# Reshaping a minibinder against bacterial adenylosuccinate synthetase

The target is a bacterial adenylosuccinate synthetase.

Target sequence: MTTGRRRRCGWFDAVIARYAARVNGITDYFLTKLDVLSSLESVPVCVGYEIDGRRTRDMPMTQRDLCRAKPVYEELPGWWEDISGAREFDDLPAKARDYVLRLEQLAGAPVSCIGVGPGREQTIVRRDVLQDRP

Starting binder: QIRPALMRAPDRNFMFIFMGENEEEILEDGDNVLEFLRERRGSDDEDFERRFRRNVREAIEELRRLQ

Modelled complex:
Amino acid sequence: MTTGRRRRCGWFDAVIARYAARVNGITDYFLTKLDVLSSLESVPVCVGYEIDGRRTRDMPMTQRDLCRAKPVYEELPGWWEDISGAREFDDLPAKARDYVLRLEQLAGAPVSCIGVGPGREQTIVRRDVLQDRP
Amino acid sequence: QIRPALMRAPDRNFMFIFMGENEEEILEDGDNVLEFLRERRGSDDEDFERRFRRNVREAIEELRRLQ
């Protein structure tokens, strides 16, 4: 029995992010709630698509291809630690740091802020690019 | 199911990745980010905040359409 409904995995999609960075001039990412990934054994990242049996790392440019695209995942190891106490990037477990660095490589812009919980103090600021200078 | 919502900032070249586990958490994350930004910006920009909250709701609507 197969449902007719396709469920996309809700993991980070580096193809869309990289495309958005290119066309919108995105310079930085703010990743909220990295802590929601802390209990996963493996953390998938979409690094490409398969369309009609062919793989690509590029954003599909037609509605037909976009609707048919199946994500291709890179699996990263989980960290199995509570990270809500981290206040600097180096406080994160090595595998969590590697995940963030891999996102930067794949998406083409730095992850300048990382949320690790609901509190205001639970945001790691790697680059202070959020202040306005009117 | 964990599904990131992507939201472009209203007035900057900055992209937010909301990793909330459900729509209510994404809304809460948006409010927390606004509070954090107020502190960092040193000002209360009512128009920016209105556009920010609208963009969060639009990101949630996008997720609904993909489910």

All structures and binding outcomes here are computed predictions, with no experiments behind them.

## The second strand and its surroundings

The first mutant was F18M+R40K. F18, on the binder's second strand, rested against the target's T32, while R40, on its first helix, touched target V125 and formed a salt bridge with D128. Predicted binding was weaker than for the starting design, which remained the reference. No reliable pose emerged to show which swap mattered.

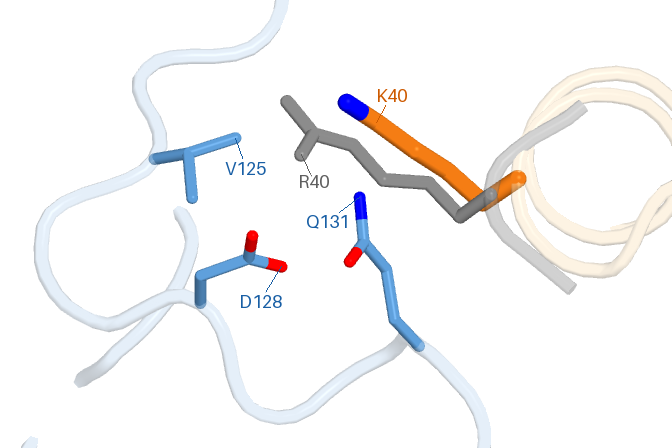
R40K near target V125, D128 and Q131, with the old side chain in gray, the new one in orange and target residues in blue. Each close-up shows one of several predicted models, with close polar atoms joined by dashes; the text follows the consensus of the predictions, so the two can differ.

N13A changed a binder loop residue that lay against the target's G25 and I26 and hydrogen-bonded to the backbone of G25 and T27. Predicted affinity decreased, and the binder's placement became uncertain. Alanine may have been a poor match for these polar backbone groups.

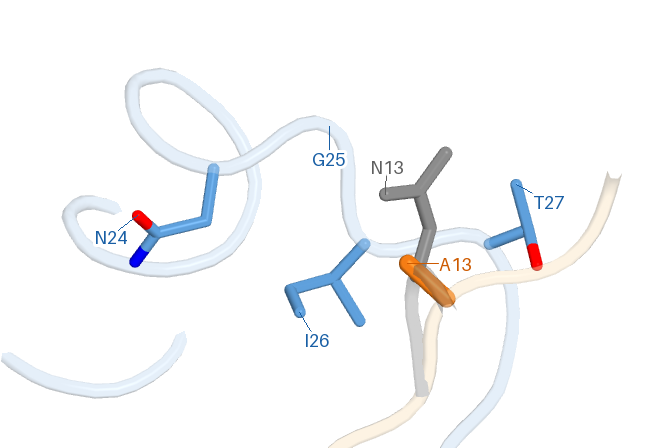
N13A beside target N24, G25, I26 and T27.

In D11Y+F14M, the binder's loop residue D11 had no stable partner, whereas its strand residue F14 reached the target's D28, Y29, F30, S112, V129 and L130. The predicted effect was negative. Without a trustworthy pose, the two swaps could not be told apart.

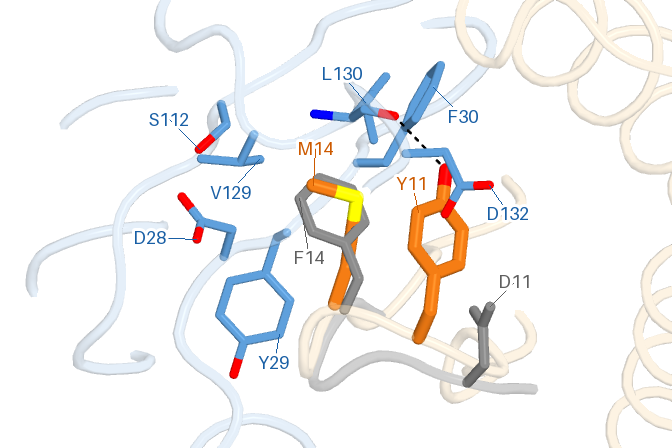
F14M and D11Y with target D28 to F30, S112, V129, L130 and D132.

I17F+R40W replaced R40, the partner of target D128, along with binder I17, which touched the target's F12, Y29 and L31 and paired through its backbone with F30 and T32. Predicted binding weakened. The pose shifted, and F17 kept the backbone bonds but lost target Y29, while W40 hydrogen-bonded to D128 and spread over V125, L130 and Q131. One or both rings may have been too bulky for the original fit.

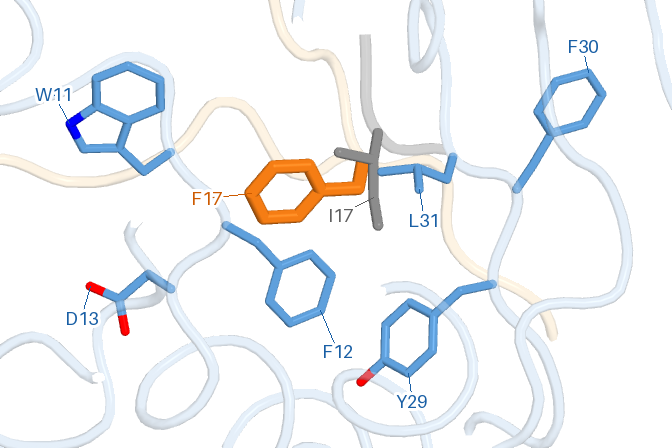
I17F among target W11, F12, D13, Y29, F30 and L31.

R12Q+F18K altered the binder's loop residue R12, salt-bridged to target D132, and F18, next to target T32. Predicted affinity fell sharply, with no convincing pose. Losing a charge pair and putting a charge at a packing site were both plausible causes.

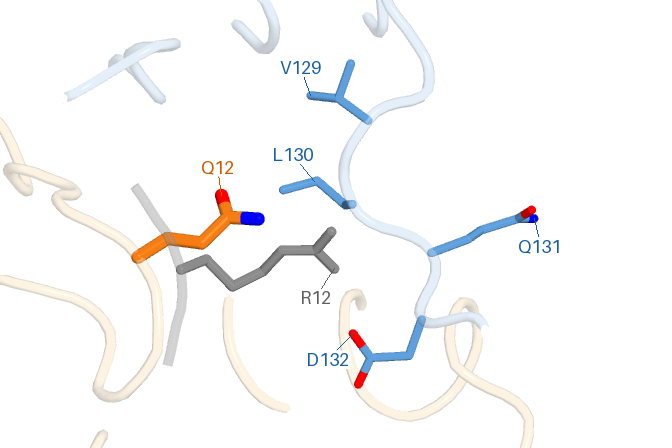
R12Q, laid onto the earlier design's pose, near target V129 to D132.

N13L+R40D combined swaps at the binder residues facing the target's G25 to T27 loop and its D128. The predicted effect was strongly negative, and the complex could not be modelled with confidence. Leucine's side chain cannot hydrogen-bond, and aspartate could have repelled D128.

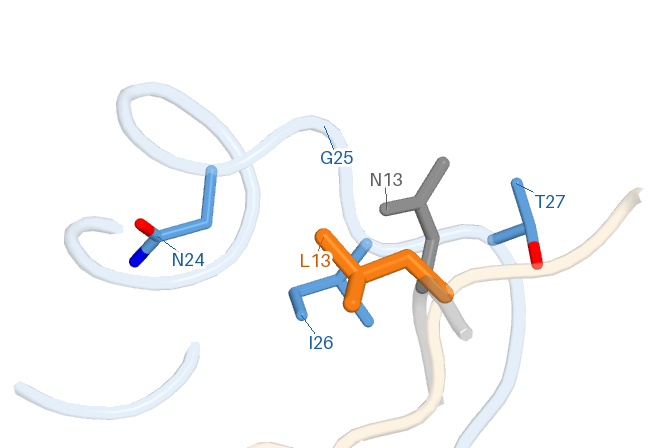
N13L beside target N24 to T27.

Next came R8G+M19F. Binder R8, on the first strand, lay on target N24 and I26; binder M19, just past the second strand, touched L31, T32, K33 and L37. Predicted binding was weaker, and the pose was unresolved. Glycine may have loosened the strand, or phenylalanine crowded its site.

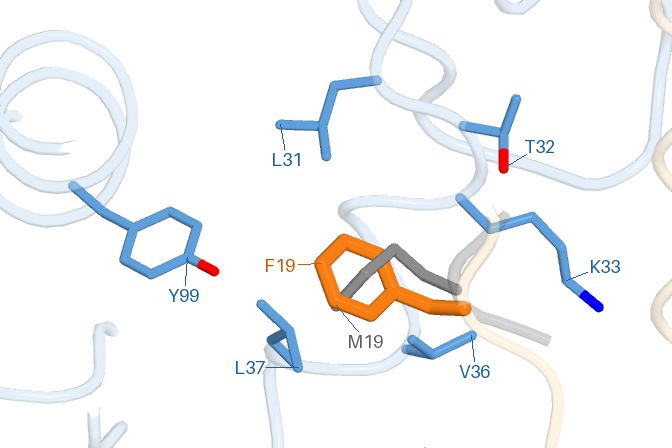
M19F with target L31, T32, K33, V36, L37 and Y99.

## Across the target's strand from D28 to T32

F14L+N32D changed the binder's F14, spread between the target's strand and its V129 and L130, and the helix residue N32, hydrogen-bonded to the backbone of target P118. Predicted affinity increased greatly, and this mutant became the reference. L14 kept target D28, Y29, F30 and V129, while D32 stayed against P118 and formed a salt bridge with K33. Either the new charge pair or the more compact hydrophobic side chain could have helped.

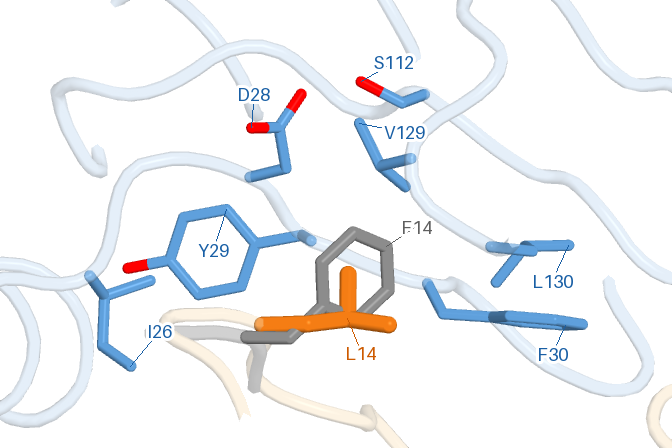
F14L among target I26, D28 to F30, S112, V129 and L130.

M15V+F16T fell in the middle of the binder's second strand. M15 touched target A20, I26 and Y29 and paired with the backbone of D28 and F30; F16 lay on F30. Predicted binding was much weaker. The pairing survived, but V15 no longer reached target A20, and T16 offered F30 a small polar group in place of a ring. Reduced hydrophobic coverage was a likely cause.

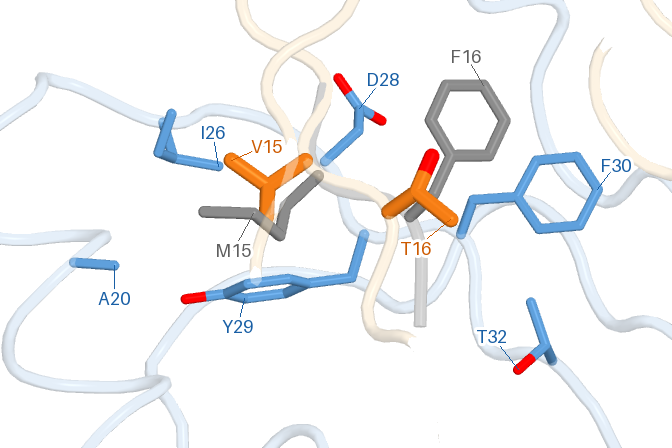
M15V and F16T against target A20, I26, D28 to F30 and T32.

F18L changed only the binder's ring beside target T32. The predicted effect was positive, and the swap joined the reference. L18 merely grazed T32, but the binder's helix residue D29 now touched that threonine and hydrogen-bonded to it. The smaller side chain may have let the helix settle closer.

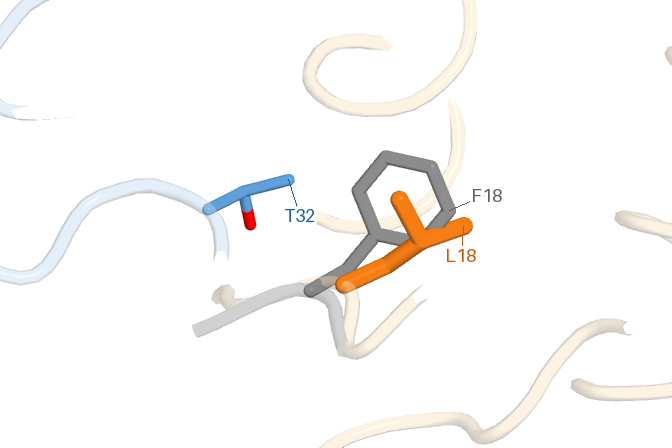
F18L next to target T32.

In R3A+N13E, binder R3 had been salt-bridged to the target's D13, and binder N13 still lay along its G25 to T27 loop. Predicted affinity was essentially unchanged, so the reference stayed. A3 only brushed the target, and E13 kept the main-chain pairing but lost the hydrogen bond to G25. Neither lost interaction seemed essential, though the swaps might have offset each other.

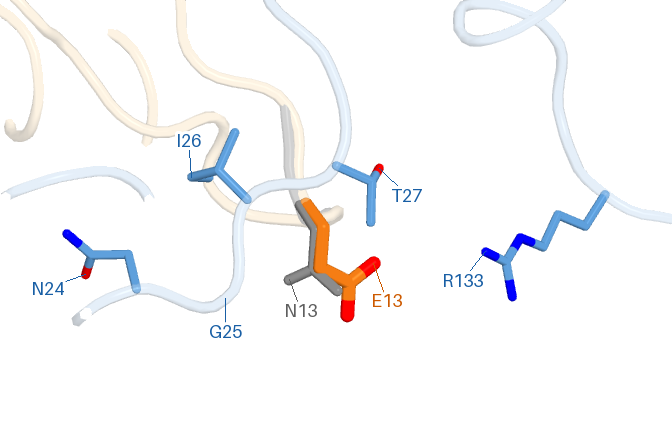
N13E near target N24 to T27 and R133.

I17M altered the binder residue nestled among target F12, Y29 and L31. Predicted affinity decreased. M17 kept all those partners and the backbone bonds, so the contacts did not explain the loss. Isoleucine's branched, strand-favoring shape may suit the site better than a flexible chain.

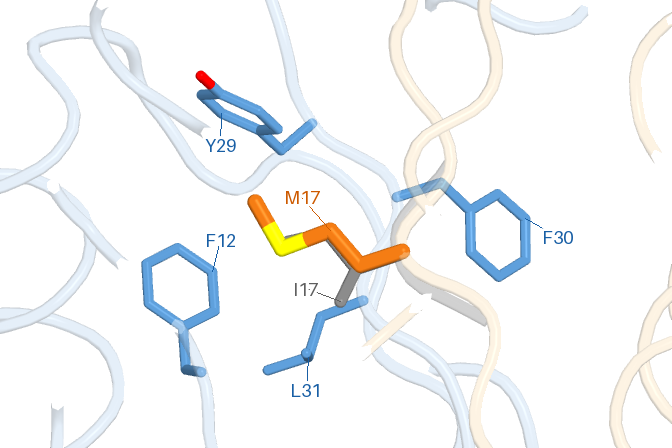
I17M among target F12, Y29, F30 and L31.

## The helices and the strand beside them

E25Q neutralized a residue in the binder's first helix that by now made only glancing contact with target K33. Predicted binding became weaker. Q25 had no consistent partner, although binder M19 gained contacts with target L31, T32 and L37. Even a loosely placed negative charge may have helped near the lysine.

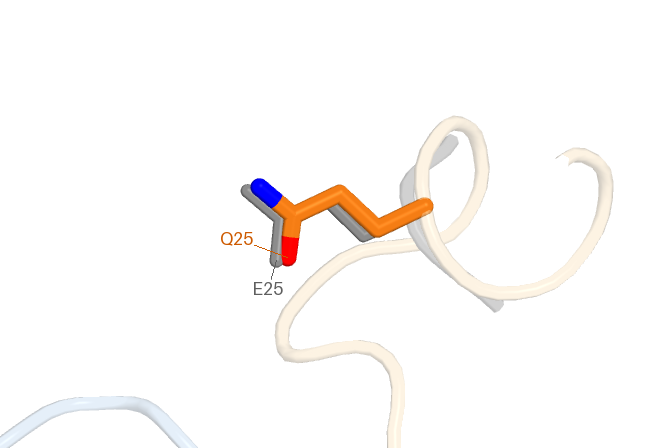
E25Q, with no target residue close enough to be drawn.

I17M+V33I paired the swap facing target F12, Y29 and L31 with one at binder V33, a helix residue just within reach of target T32. The predicted effect was strongly negative. M17 again kept its partners and I33 pressed against T32, but the binder's L6, R8 and N13 lost contacts with target A17, N24 and G25, respectively. As the loss exceeded that of I17M alone, the added bulk may have nudged the binder out of place.

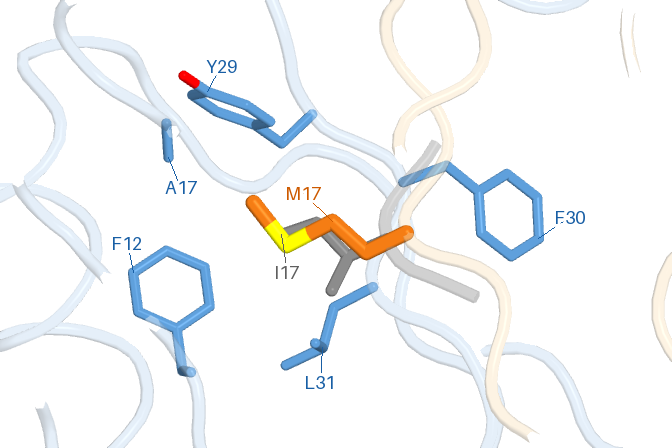
I17M with target F12, A17, Y29, F30 and L31.

M15P+L66G involved binder M15, backbone-paired with target D28 and F30, and L66 on the second helix, which touched target I16 and hydrogen-bonded through its backbone to the target's R8. Predicted affinity dropped steeply, leaving no dependable pose. Proline lacks the backbone NH needed for that pairing, and glycine has no side chain to cover I16, so either could have contributed.

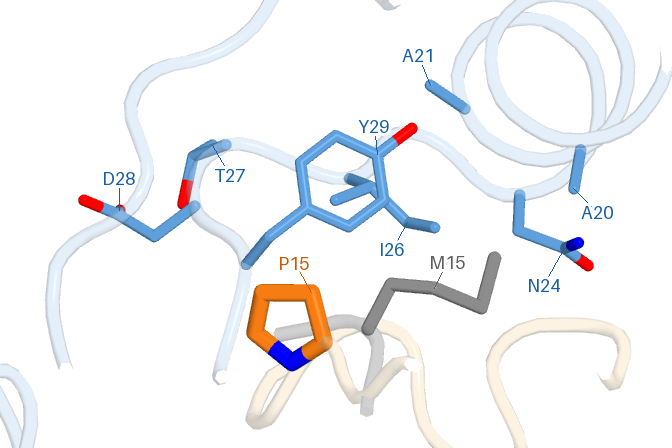
M15P near target A20, A21, N24 and I26 to Y29.

L18A shortened the binder's leucine that skimmed target T32. Predicted binding was far weaker, and no clear pose was found. So light a contact hardly explained this; leucine may instead have supported the binder's own fold, with alanine too small for the job.

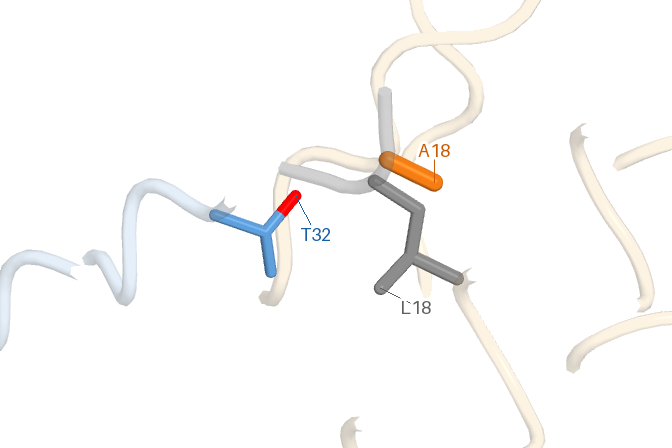
L18A next to target T32.

## The target's G25 loop and its tail near D128

N13S+R40Y changed binder N13, hydrogen-bonded to the backbone of target G25, and R40, which touched V125 and L130 and paired with D128. Predicted affinity increased, making this the new reference. S13 preserved the hydrogen bonds with a smaller side chain. Y40 hydrogen-bonded to target D128 and lay against L130 and Q131, and binder R41 gained a bond to the backbone of L130. A snugger fit at either site could have accounted for the gain.

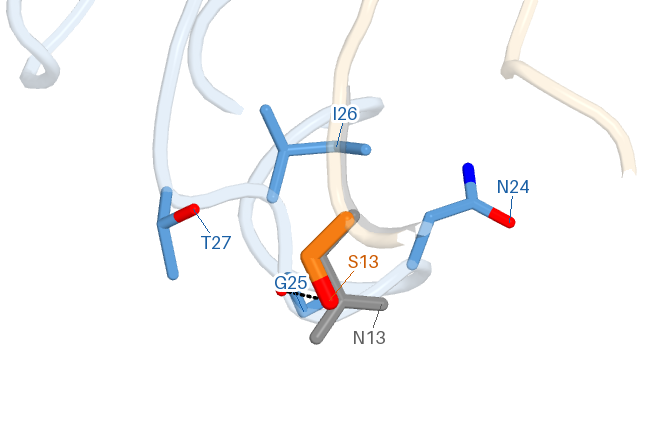
N13S beside target N24 to T27.

In L14W+R41Y, binder L14 had touched target D28, Y29 and V129, while the helix residue R41 had bonded to the backbone of L130 and touched D132. The predicted effect was negative and large. W14 lost target Y29, Y41 lost the hydrogen bond and D132, and binder S13 let go of G25 and I26. The rings may have pushed the neighboring loop out of position.

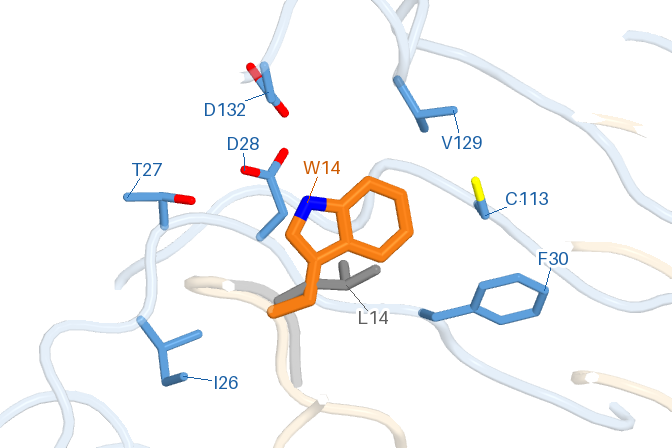
L14W among target I26 to D28, F30, C113, V129 and D132.

L14E put a charge on the binder position facing target D28, Y29 and V129. Predicted binding weakened greatly. E14 retained only V129, and binder S13 lost its hold on target G25, I26 and D28. A carboxylate probably fitted poorly between hydrophobic groups and the like-charged D28.

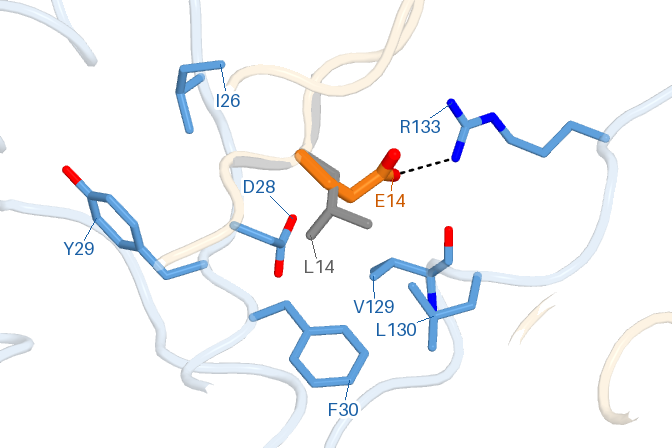
L14E among target I26, D28 to F30, V129, L130 and R133.

## What this target wants

The best design carried N13S+F14L+F18L+N32D+R40Y. Its interface was modelled with confidence, and its predicted binding was much stronger than the starting design's.

Final binder: QIRPALMRAPDRSLMFILMGENEEEILEDGDDVLEFLREYRGSDDEDFERRFRRNVREAIEELRRLQ

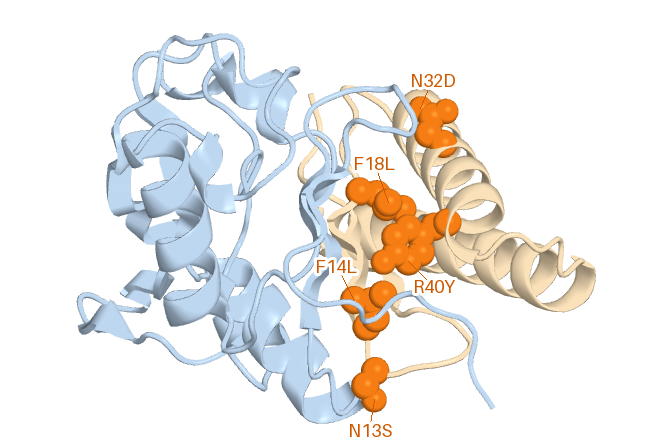
The final complex, with the target in pale blue, the binder in pale orange and side chains that differ from the start as orange spheres.

The predictions favor a binder whose residues 13 to 17 pair, backbone to backbone, with the target's T27 to T32. That stretch did best with a small polar residue at 13, leucine at 14, methionine at 15, phenylalanine at 16 and isoleucine at 17. At 18, leucine outperformed both the larger phenylalanine and the smaller alanine.

On the binder's first helix, the predictions favor acidic residues near target K33, at 25 and possibly 32, with tyrosine at 40 and arginine at 41 facing the target's D128 to D132. Binder E35 and E39 paired with target R120, and F36 covered F30, T123 and L130, though these were never varied.

The predictions argue against glutamate at binder position 14, alanine at 13 or 18, and methionine at 17. They also disfavor proline in the paired strand, tryptophan at 14 and aspartate at 40, but those swaps, like the favored ones at 13, 14, 32 and 40, were only tested in pairs, so their individual effects remain uncertain.